Designing a minibinder against an L,D-TPase catalytic domain-containing protein

The target was an L,D-TPase catalytic domain-containing protein from Alphaproteobacteria.

Target sequence: MAVRLSQAAQTGAENLEYRDGRLRWSAGSAPAAVGRAGVKVDKHEGDGATPAGTHPLLSILYRPDRIVAPLSRLSVKPLAPSDGWVDDPRDANYNRHVSLPYPASAERMWREDDLYDALVVIGYNMEPVVPGAGSAIFLHFGRPDFAPTAGCIAVEREVLLGLLPLLGPGSKISITG

Starting binder: MMTIDEEYKAAMKEANELYLEALEKYDMTEKQLKQQHGYFKNALAMLEAIYAEKFRKEKEANQ

Structure prediction before any mutation:
Amino acid sequence: MAVRLSQAAQTGAENLEYRDGRLRWSAGSAPAAVGRAGVKVDKHEGDGATPAGTHPLLSILYRPDRIVAPLSRLSVKPLAPSDGWVDDPRDANYNRHVSLPYPASAERMWREDDLYDALVVIGYNMEPVVPGAGSAIFLHFGRPDFAPTAGCIAVEREVLLGLLPLLGPGSKISITG
Amino acid sequence: MMTIDEEYKAAMKEANELYLEALEKYDMTEKQLKQQHGYFKNALAMLEAIYAEKFRKEKEANQ
């Protein structure tokens, strides 16, 4: 863990912006897929929308059986087969990481495809959590056909892997339609 | 507080430290080391592009 909490820990930390079909940073941009319902301010669980606004980038999860740990100043932690993310709005752990099996609905993070081989947790609806406002918003790898997501933001694999080392405490993503 | 040049040097130092920490932390195969080196090279290239743009903007603002 980084032990310094000063503003110096944020030197060189990139911020990201999604706008007009592209993920953007200070030196470039790349195509990005978002939820099939587009970008919405008034997002709800299951609506297929990507949440508008500025959200913190919190941490990185990755498949240790498939890739080496990404380089980043954000927290980097391995996924395990038992990792879940609660999407039941009535559950006390709504929009939080849990261990499977779990008594409420939770997304299995250990996917068969490569979409979550690396991902960034976007801190939408996490501090505080509003029941039903949406869950499990990640920045992850895109499908080969670049299909819309259920609300996450997806980019090409090499783009995401190249951005991860530039992200650190204080990095944010701003999302506009 | 920091000049853009100081930020650049700090960012390059941090990237190097991340890379060296990964080499110490993980017992990697030859394939995994190549992958990790690739991440490091990409990080350096992106930092160079970012700071080239920041230096350019600073020069414009001072004219």

Nothing here was measured: every structure and every effect on binding was a computed prediction.

Step 1. The starting binder, our first parent, was changed by L18N and Y51S, and what followed was a severe impairment of predicted binding. L18, in binder helix 1, had rested against target S72 and R73, while Y51 in helix 2 only grazed target G12. The variant could not be placed reliably. Both mutations removed hydrophobic bulk, so either could have been responsible.

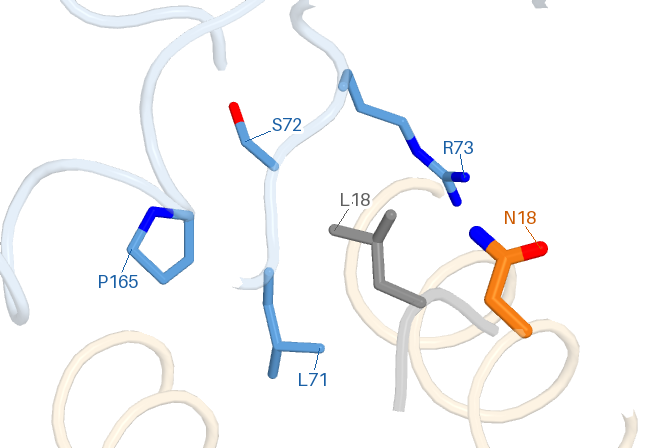
L18N, laid onto the parent's pose near target S72 and R73, with the old side chain gray, the new one orange and target residues blue. Each close-up shows one of several predicted models, with close polar atoms joined by dashes; the text follows the consensus of the predictions, so the two can differ.

Step 2. The L18E and M28L mutations badly compromised predicted affinity. A charge replaced the leucine beside target S72 and R73, and leucine replaced a loop methionine that had just brushed target V68. Again no dependable binding mode emerged, and the loss of L18 was the common thread.

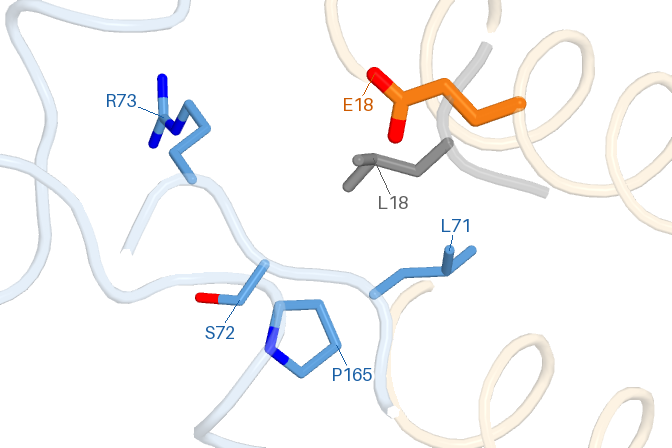
L18E beside target L71, S72, R73 and P165.

Step 3. E21S and N42D were predicted to make the binder looser than the parent. Binder position 21 had no lasting contact either way. N42 had lightly touched target E158, whereas D42 made no stable contact, perhaps because the two acids repelled each other. Binder I50 also lost its packing against target L166.

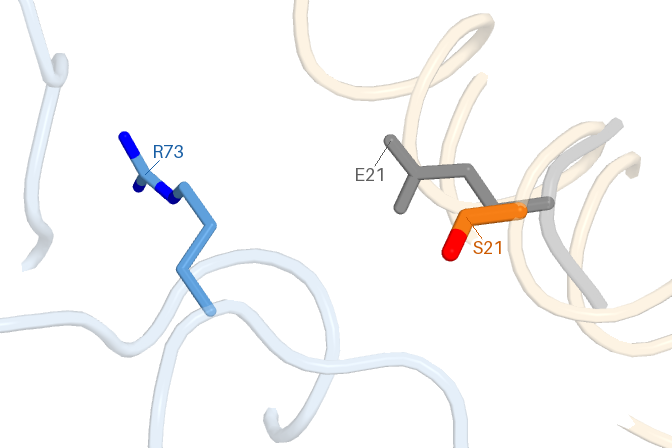
E21S, shown with target R73.

Step 4. The binder received A43E and E53R, and modelled binding was impaired. Both sat in helix 2: E43 kept the alanine's contact with target P165 and added a salt bridge to target R73, while R53 turned a faint touch on target S26 into a backbone hydrogen bond. However, binder L18 lost contact with that same R73, a cost that may have outweighed the new polar bonds.

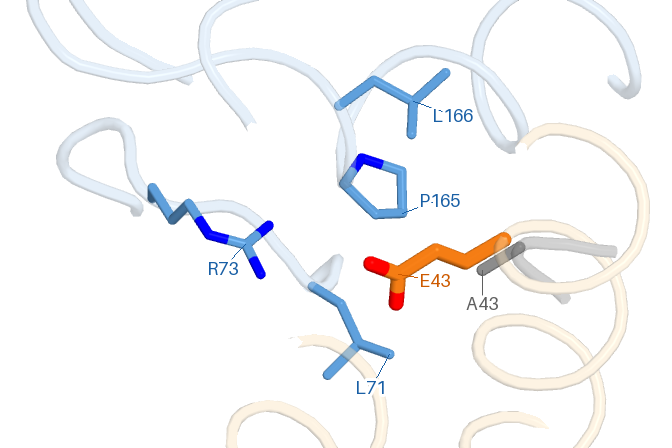
A43E among target L71, R73, P165 and L166.

Step 5. The Y26E and Q36M mutations left predicted affinity about the same, and the parent was retained. Binder loop residue 26 lost its packing on target A69. In helix 2, M36 still lay against target V68 and L71 but lacked glutamine's hydrogen bond to the A69 backbone, and binder I50 left target L166. New contacts may have compensated: binder M28 and Y39 engaged target V68, and binder N42 hydrogen-bonded to target E158.

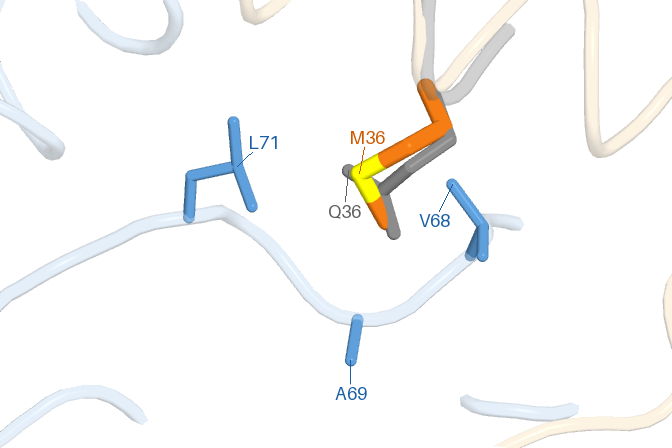
Q36M beside target V68, A69 and L71.

Step 6. L18E alone was predicted to give a far looser binder than the parent. With the leucine against target S72 and R73 gone, the complex had no trustworthy arrangement. This mutation was thus enough to account for step 2. Despite the nearby arginine, the site seemed to need nonpolar packing more than an opposite charge.

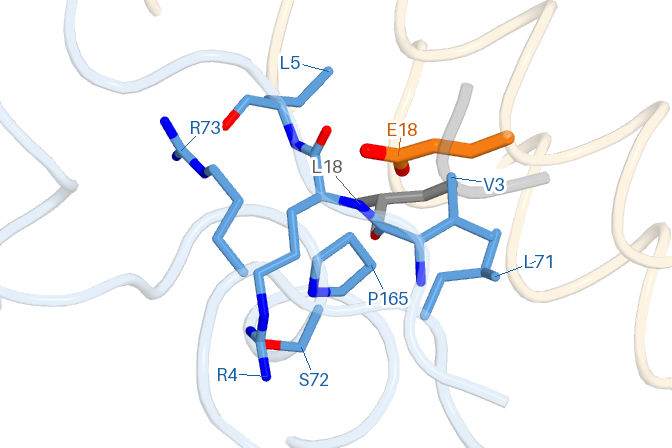
L18E with target residues including R4, L71, S72, R73 and P165.

Step 7. The binder was changed by E14K and L47F, and predicted binding suffered. Binder E14 had skimmed target R4, A8, T11 and R73, whereas K14 packed against R73, bringing like charges together. F47 met target L166 just as the leucine had. Repulsion or the larger ring could have been the cause.

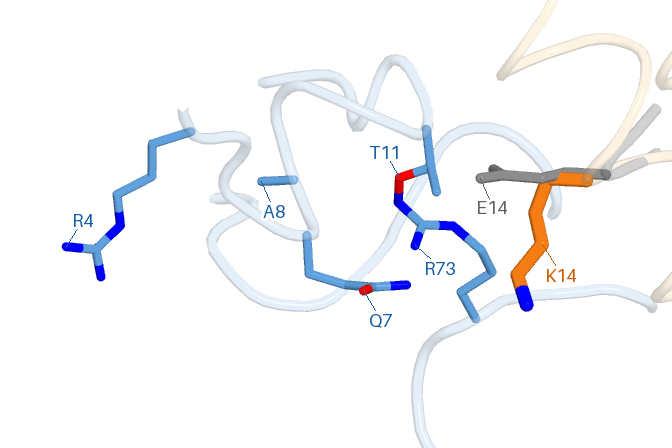
E14K near target R4, A8, T11 and R73.

Step 8. The A22L and E53D mutations sharply reduced computed affinity. Binder A22 and E53 had made only glancing contacts, with target L71 and S26 respectively, and the variant had no reliable placement. Leucine may have been too large for the alanine's space, but such slight contacts did not explain the loss.

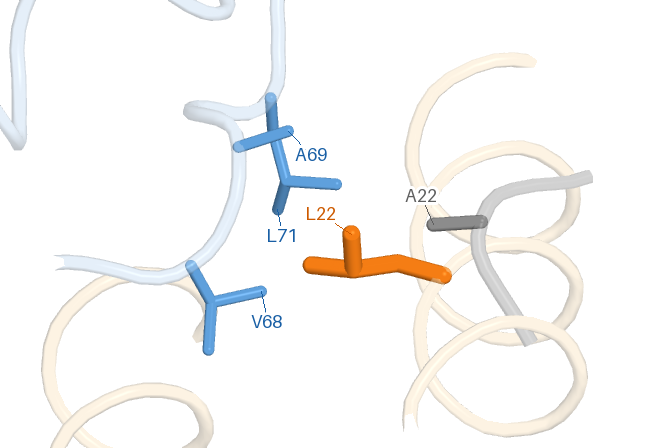
A22L near target V68, A69 and L71.

Step 9. E7R made the modelled binder neither tighter nor looser, and it was not kept. Glutamate and arginine both lay against target T11, suggesting that charge mattered little at this spot in binder helix 1.

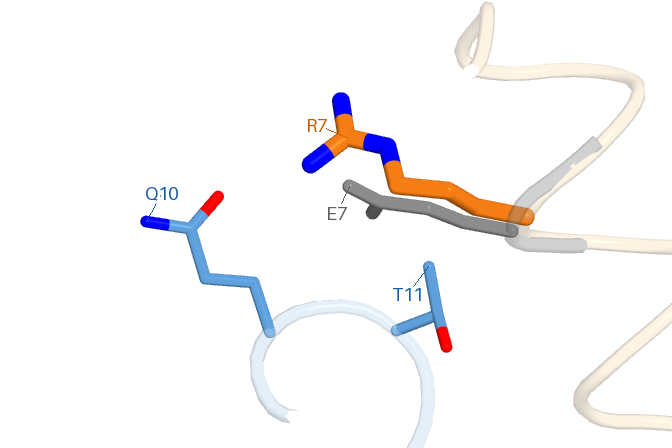
E7R beside target Q10 and T11.

Step 10. The binder took G38H and Y39Q, and what followed was enhanced predicted binding, making this the new parent. In helix 2, H38 formed a hydrogen bond with target E158, where glycine had offered no side chain. Y39 had packed against target V68, P70, L71 and L161, which Q39 only brushed. The new bond was a plausible benefit, though neither mutation was tested alone.

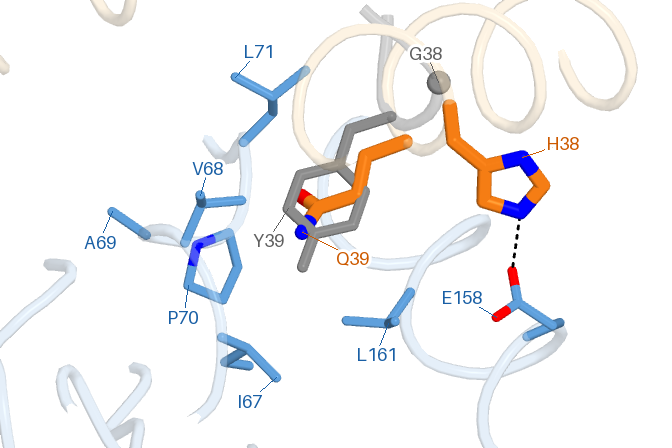
Y39Q and G38H with target V68, P70, L71, E158 and L161.

Step 11. The N42L mutation boosted predicted affinity and was carried forward. In this parent, binder N42 had hydrogen-bonded to the backbone of target E158. Leucine instead settled against E158, L161 and G162 on the target helix, where the glycine probably left room for a nonpolar side chain. Binder H38 also gained packing on target E158, and binder M46 on target W25.

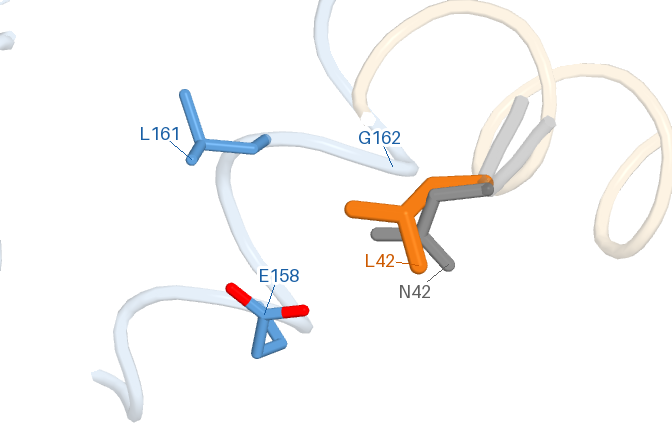
N42L beside target E158, L161 and G162.

Step 12. Q36M and Q39Y were predicted to loosen binding relative to the parent. The two binder glutamines had by now both bonded to the target backbone, Q36 at A69 and Q39 at L71. M36 packed on target V68 and L71, and Y39 on target V68 and L161, but both hydrogen bonds vanished. Packing alone apparently could not replace the pair.

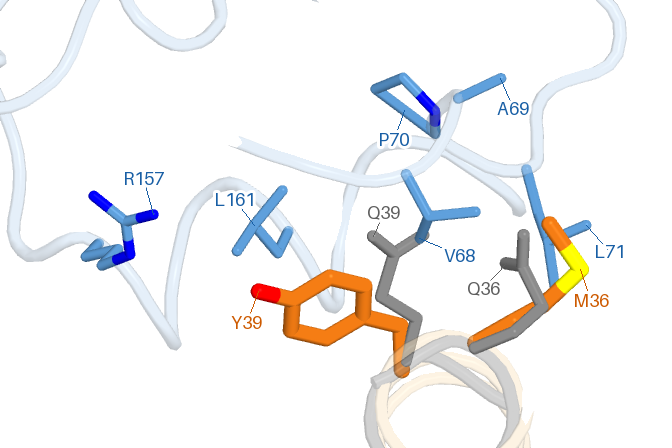
Q39Y and Q36M with target V68, A69, L71 and L161.

Step 13. The binder was changed by E21W and Q39V, and computed binding was greatly impaired. Binder position 21 still had no persistent contact. V39 reached target L161 but could not supply the hydrogen bond to L71. Although binder L18 gained target L71, L42 lost target G162 and M46 lost target W25. Valine may have unsettled helix 2, though a cost from the tryptophan could not be excluded.

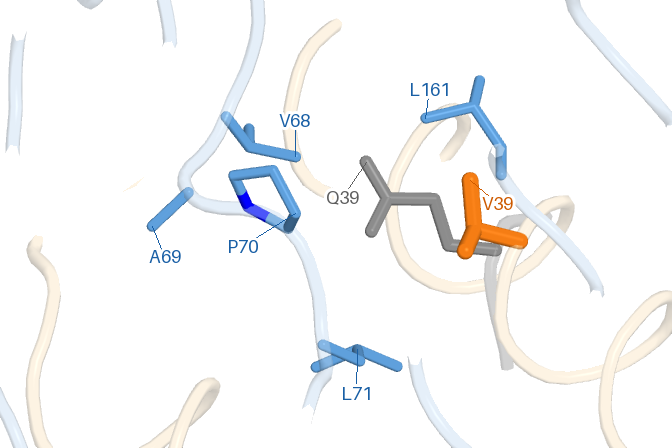
Q39V near target P70, L71 and L161.

Step 14. The Q36N mutation compromised predicted affinity. One methylene shorter, asparagine lost the hydrogen bond to the target A69 backbone and scarcely reached V68 and L71. Binder Q39 picked up packing on target L71 without making up the difference. The amide seemed to need glutamine's reach.

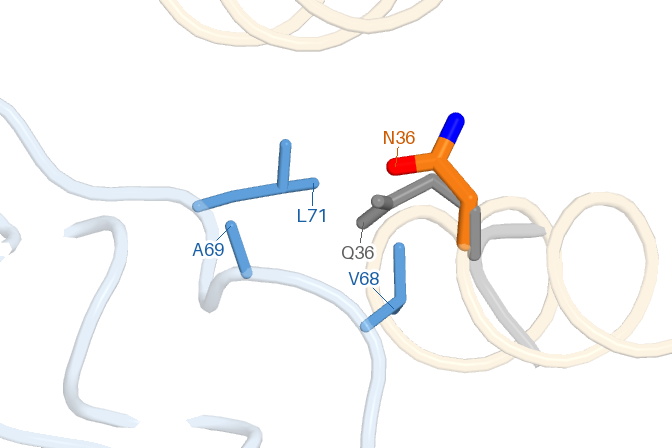
Q36N beside target V68, A69 and L71.

Step 15. E24K and Y26E were predicted to make a tighter binder, and both passed into the parent. Binder position 24 had no regular target contact before or after, and E26 gave up the tyrosine's packing on target A69. Elsewhere, binder L18 gained target R73 and Q39 gained target L71. The benefit may have been indirect, through how the helices sat, and could not be assigned to either mutation.

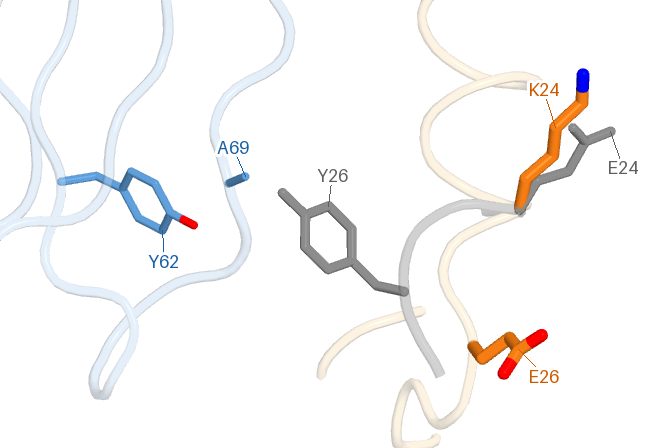
Y26E and E24K, shown with target Y62 and A69.

Step 16. The binder received M46I, predicted binding improved, and the mutation was kept. Isoleucine preserved the packing on target G162, L163 and L166 while giving up W25. Binder Y19 now met target L71, and Q39 added packing on target P70 and a hydrogen bond to the target L161 backbone, although binder L42 lost L161. The shorter, branched side chain may have let helix 2 seat more snugly.

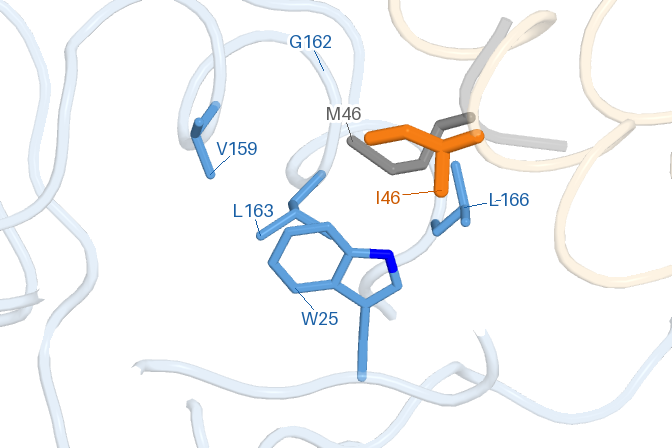
M46I among target W25, G162, L163 and L166.

Step 17. The E14W and L42H mutations severely compromised predicted affinity. Binder E14 had packed on target Q10 and R73 and formed a salt bridge with the arginine; tryptophan kept only the R73 packing. H42 retained leucine's contacts with target E158 and G162 and bonded to the E158 backbone, but binder H38 lost its packing there. The missing salt bridge, the more polar residue 42, or both could have been to blame.

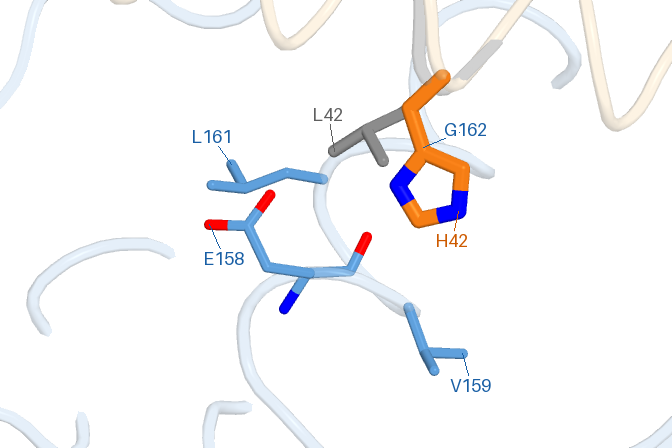
L42H beside target E158, L161 and G162.

The best design came from step 16. It carried E24K, Y26E, G38H, Y39Q, N42L and M46I, and was predicted to bind far better than the start, with a confidently modelled interface.

Final binder: MMTIDEEYKAAMKEANELYLEALKKEDMTEKQLKQQHHQFKLALAILEAIYAEKFRKEKEANQ

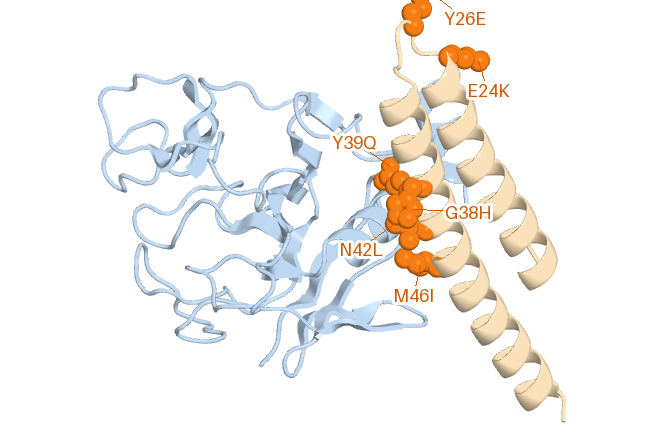
The final complex, with the target pale blue, the binder pale orange and side chains that differ from the start as orange spheres.

What did this target want? Along its loop from V68 to L71, the predictions favored binder glutamines at 36 and 39, long enough to pack while hydrogen-bonding to the backbone, alongside the untested Q32 and Q35. Against the target helix from E158 to L166, they favored nonpolar binder residues, L42 and I46 beside the original A43 and L47, with H38 as a polar partner for target E158. In binder helix 1, they favored leucine at 18 near target S72 and P165, and probably glutamate at 14 opposite target R73.

The clearest things to avoid in the binder were an acid at 18 and a shortened amide at 36. Less certainly, because the mutations came in pairs, the predictions also disfavored lysine or tryptophan at 14, asparagine at 18, added bulk at 22 or 47, valine or tyrosine at 39, aspartate or histidine at 42, and glutamate at 43.